Biochemist: A tryptophan sits among the acidic and hydrophobic side chains of a helical site on our target, a bacterial HEPN domain-containing protein.

The target sequence is MDRRDLQALSRIRMNEAKGLLGLGLYDGAYYLAGYAVECALKACIAKETKRHEFPDRRKVDASHTHELRELVRLAKLEESFEDRAAEDLEFSHNWGKVKVWSEQSRYRRHSPQAAKDLVEAVCNRRHGIIAWLKLHW

The starting nanobody, numbered sequentially along its chain, is QVQLQESGGGLVQAGGSLRLSCAASGNIGLLKVLGWYRQAPGKEREFVAAISTAGYTRYADSVKGRFTISRDNAKNTVYLQMNSLKPEDTAVYYCASFIPDYWGQGTQVTVSS

How do they meet?

Structural biologist: Every structure and binding outcome here is computed, not measured. The nanobody's CDR3 lies against target W95 and F81, CDR2 covers target L89 and H93, and CDR1 reaches target E82 and D83. Each step is compared with the reference, the best design so far.

Biochemist: What does R to L at position 58, in CDR2, do?

Structural biologist: The prediction is essentially unchanged. Arginine's salt bridge to target E90 and hydrogen bond to H93 disappear, but leucine rests against both residues and L89, which may compensate. The start remains the reference.

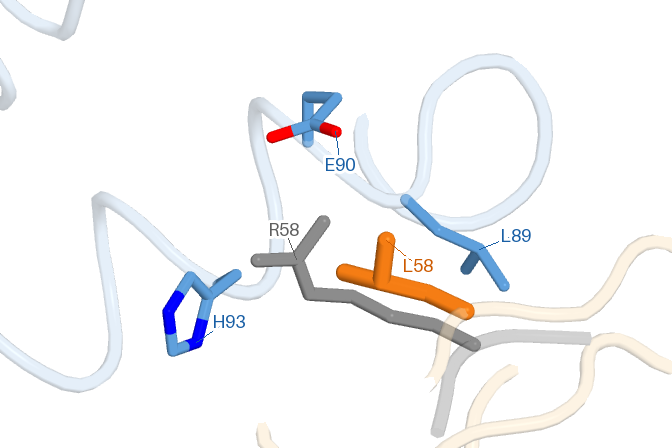
R to L at position 58, with the old side chain gray, the new one orange, and target L89, E90 and H93 blue. The close-ups each come from a single predicted structure, whose polar contacts are dashed; some don't hold up in repeat predictions, and the text doesn't count them.

Biochemist: And Y to K at position 56, in the same loop?

Structural biologist: It comes out level and is not kept. Lysine preserves tyrosine's contact with target L89 and adds a hydrogen bond to the E87 backbone, without evident benefit.

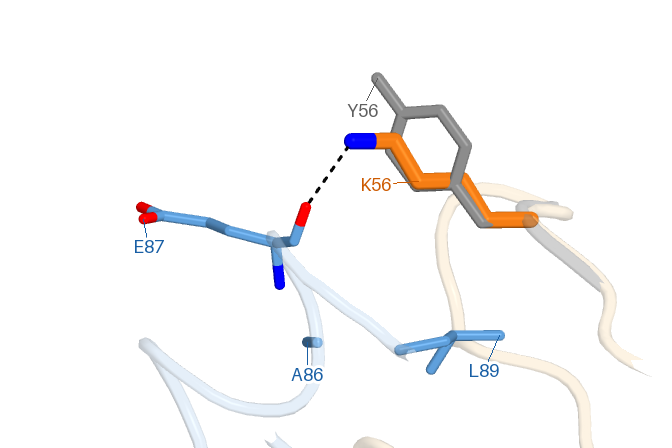
Y to K at position 56, beside target A86, E87 and L89.

Biochemist: What about Y to W at position 56?

Structural biologist: That design is expected to be a far weaker binder. Tyrosine leans on target L89, whereas with tryptophan the nanobody cannot be placed reliably. Perhaps the larger ring does not fit where tyrosine and flexible lysine do.

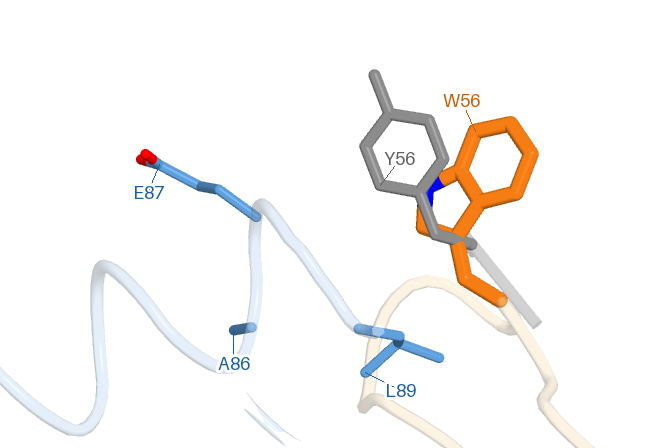
Y to W at position 56, beside target A86, E87 and L89.

Biochemist: In CDR3, how does P to V at position 100 fare?

Structural biologist: About the same, so proline stays. Proline only grazes target E78 and E82, while valine settles against E78. Nearby gains and losses may cancel: binder F98 gains a backbone hydrogen bond to target K99, but binder I99 leaves target E78.

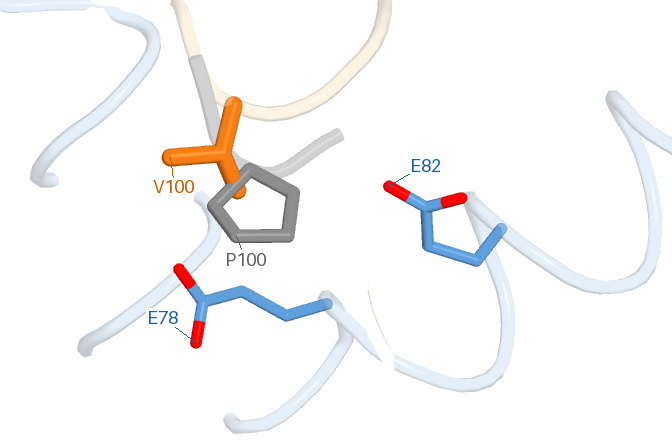
P to V at position 100, with target E78 and E82.

Biochemist: Suppose CDR3 takes F to M at position 98, I to W at 99, P to R at 100 and D to E at 101.

Structural biologist: Together they are expected to neither help nor hurt, and the reference stands. The new tryptophan reaches beyond isoleucine's contacts to target R69 and V72, and arginine pairs with target E78. Methionine's backbone bonds to target K99 instead of W95, while glutamate keeps the salt bridges to R69 and K99. The contacts don't explain why nothing improves.

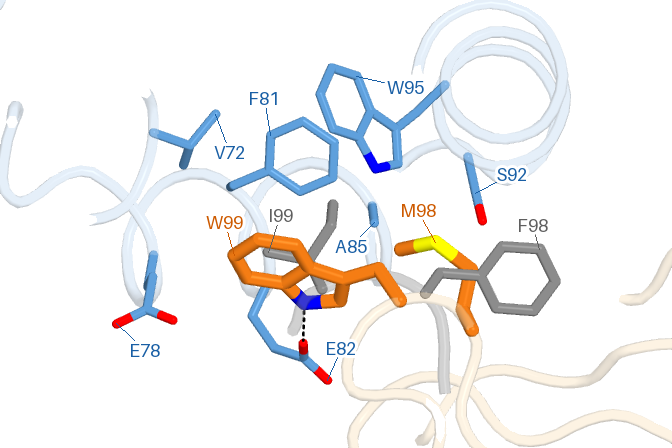
I to W at position 99 and F to M at 98, with target V72, F81 and W95.

Biochemist: What about V to T at position 33 in CDR1, with R to Y at 58, I to D at 99 and P to T at 100?

Structural biologist: This comes out far behind in the prediction, with no dependable arrangement. In the reference, binder V33 touches target A85, A86 and L89, and binder I99 lies against target F81 and W95, beside E78 and E82. Aspartate plausibly suits that greasy, acid-lined patch poorly, but no single mutation can be blamed.

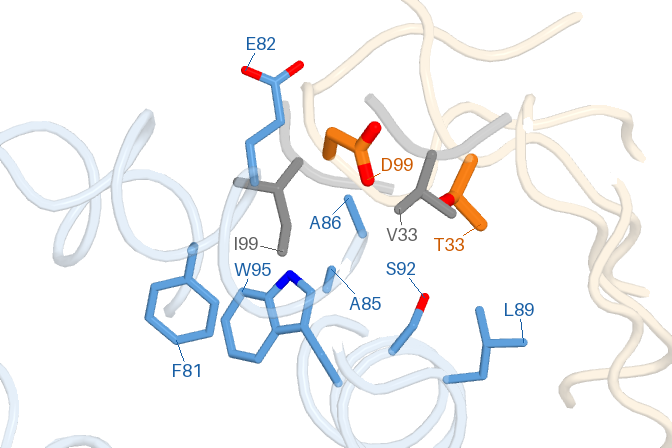
I to D at position 99 and V to T at 33, with target F81, L89 and W95.

Biochemist: And R to N at position 58 alone?

Structural biologist: It is expected to hurt badly, leaving the binding mode uncertain. Short, polar asparagine probably lacks the nonpolar surface that arginine or leucine lays against target L89 and H93.

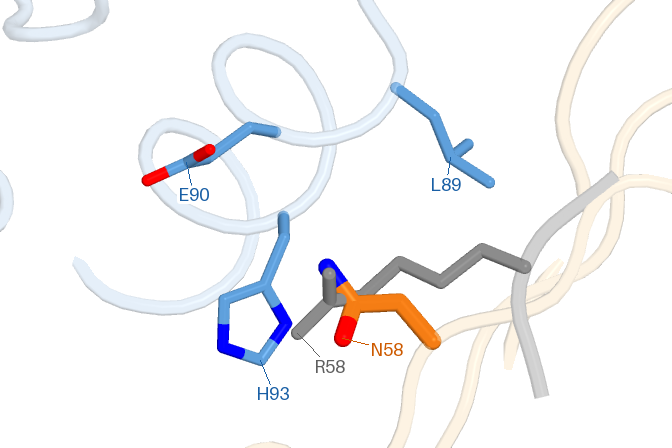
R to N at position 58, near target L89, E90 and H93.

Biochemist: Next are L to I at position 31, V to T at 33, R to F at 58 and I to V at 99.

Structural biologist: That is expected to be a much weaker binder, and no convincing complex emerges. Binder L31, in CDR1, only brushes target E82 beforehand, whereas the other three sit squarely in the interface. Their effects cannot be separated.

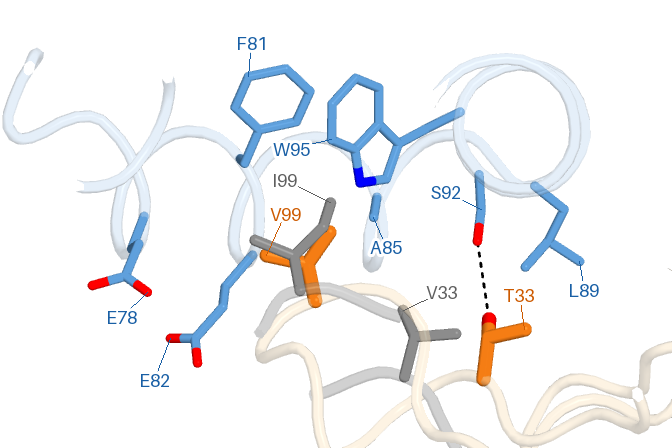
I to V at position 99 and V to T at 33, with target F81, A85 and W95.

Biochemist: How about P to N at position 100?

Structural biologist: It comes out ahead in the prediction and becomes the reference. Asparagine hydrogen-bonds to target E78, which proline hardly reaches, and binder Y56 gains contact with target E87. The other shifts largely resemble those with valine, so the polar amide may make the difference.

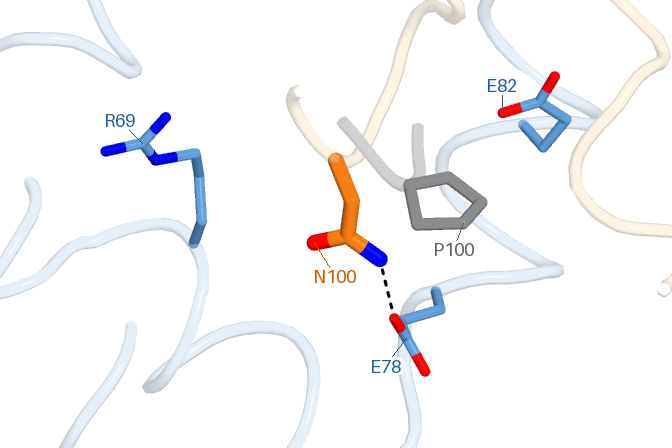
P to N at position 100, with target R69, E78 and E82.

Biochemist: From there, what does F to I at position 98 do?

Structural biologist: It makes no appreciable difference, and phenylalanine stays. Both residues bond to target K99 through their backbone, which may explain why the side chain matters little.

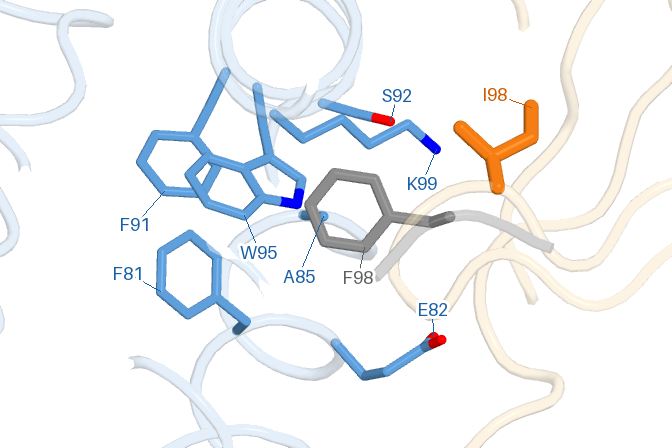
F to I at position 98, with target S92, W95 and K99.

Biochemist: What if R to L at position 58 returns on this reference?

Structural biologist: Here it is expected to hurt. Leucine still touches target L89 and H93, but the E90 salt bridge goes, this time with no replacement contact. Binder L30 also loses target E78. The same mutation apparently depends on its background.

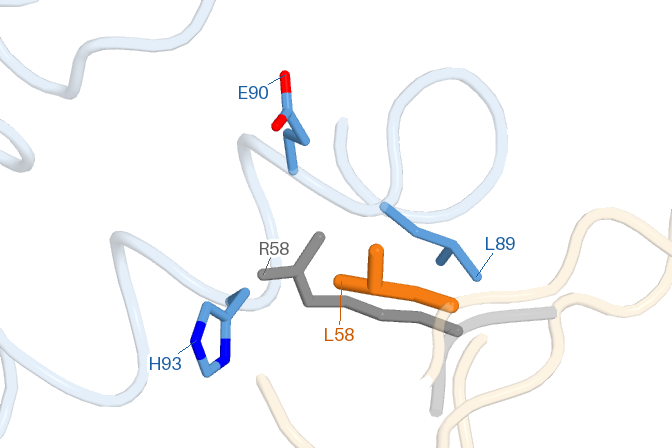
R to L at position 58, near target L89, E90 and H93.

Biochemist: And A to I at position 50, in CDR2?

Structural biologist: That comes out behind in the prediction. Isoleucine presses on target L89, which alanine scarcely meets, but binder R58 loses that contact. Binder S52 loses its hydrogen bond to target A86, and binder Y56 leaves target E87. The extra bulk seems to displace its neighbours.

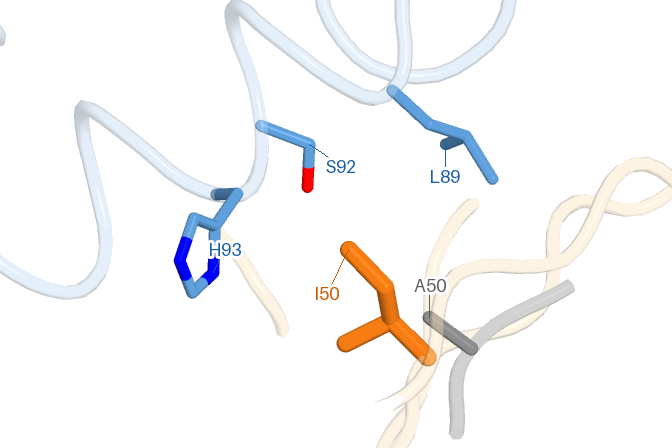
A to I at position 50, with target L89, S92 and H93.

Biochemist: What follows from N to D at position 27, L to V at 31, V to L at 33 and D to E at 101?

Structural biologist: The set is expected to hurt greatly, and gives no trustworthy placement. Binder N27 and L31 are peripheral in the reference, and glutamate at 101 is tolerated in an earlier combination. That makes crowding by leucine against target A85, A86 and L89 a suspect, though an unproven one.

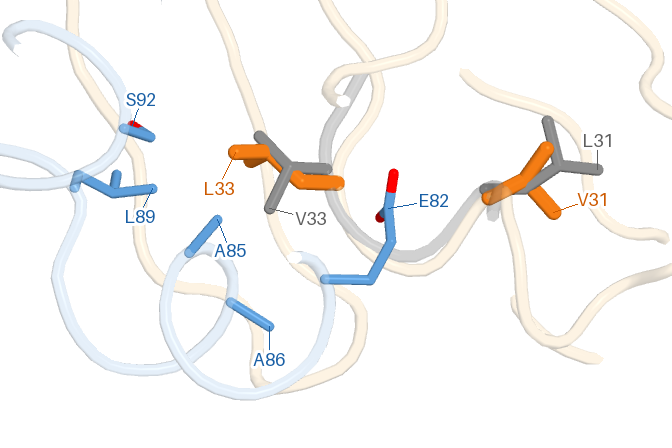
V to L at position 33 and L to V at 31, with target E82, A85, A86 and L89.

Biochemist: And R to Y at position 58 by itself?

Structural biologist: It comes out far behind in the prediction, without a reliable complex to inspect. Tyrosine cannot form arginine's salt bridge to target E90, but leucine gives that up at less cost, so the rigid ring probably also fits poorly.

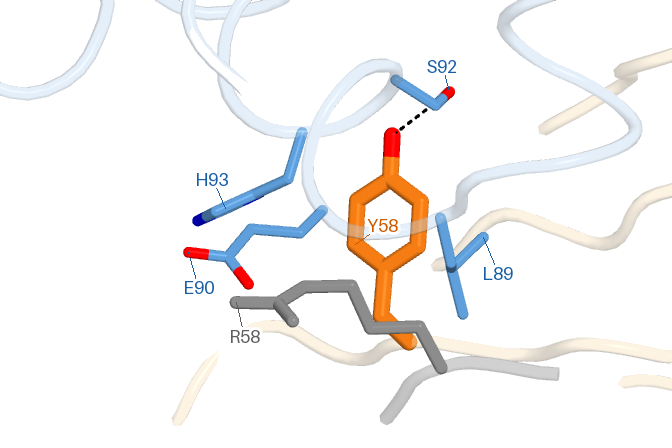
R to Y at position 58, near target L89, E90 and H93.

Biochemist: What about A to L at position 54, Y to K at 56, R to L at 58 and I to V at 99?

Structural biologist: This is expected to be a stronger binder, and all four carry forward. In CDR2, L54 lies against target A86 and E87, where alanine just skims A86. Binder K56 bonds to the target E87 backbone, and L58 keeps target L89 and H93 without the salt bridge. Binder V99 touches target F81 and E82, retaining only the backbone bond to W95. The leucine at 54 may contribute, but no step isolates it.

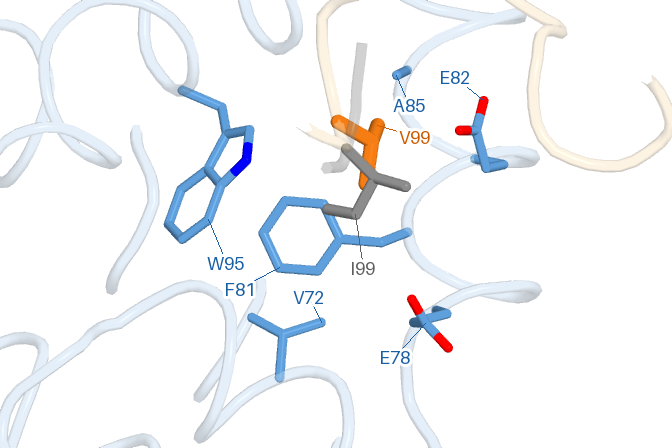
I to V at position 99, with target F81, E82 and W95.

Biochemist: Which design is best overall?

Structural biologist: That one, combining L54, K56, L58, V99 and N100. It comes out far ahead of the start in the prediction, with moderate confidence in its interface.

Its sequence is QVQLQESGGGLVQAGGSLRLSCAASGNIGLLKVLGWYRQAPGKEREFVAAISTLGKTLYADSVKGRFTISRDNAKNTVYLQMNSLKPEDTAVYYCASFVNDYWGQGTQVTVSS

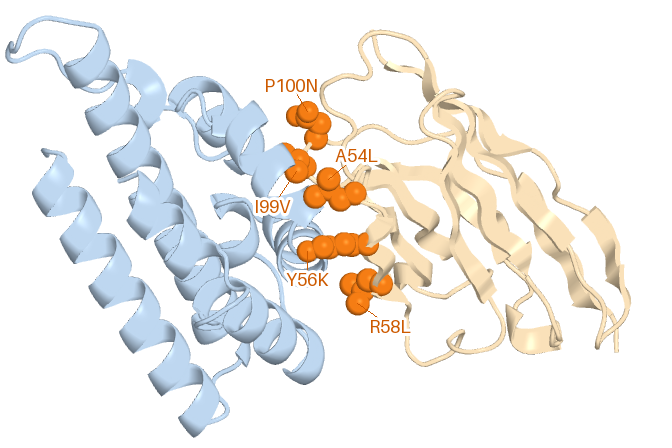
The final complex, with the target pale blue, the binder pale orange and side chains that differ from the start as orange spheres.

Biochemist: So what does this target want from a binder?

Structural biologist: The predictions favor compact hydrophobic residues at binder positions 33 and 99, facing target L89 and F81 respectively, with CDR3 backbone bonds to target W95 and K99. Charges flank these: binder K32 pairs with target D83, and binder D101 with target R69 and K99. Framework F47 rests on target H93.

Asparagine at 100 is the only mutation expected to help alone, although its bond to target E78 is absent from the final model. Leucine at 54 and lysine at 56 are favored as part of a combination, and 58 takes arginine or, depending on context, leucine. The predictions disfavor isoleucine at 50, tryptophan at 56, and asparagine or tyrosine at 58, and every combination that replaces binder V33 falls far behind.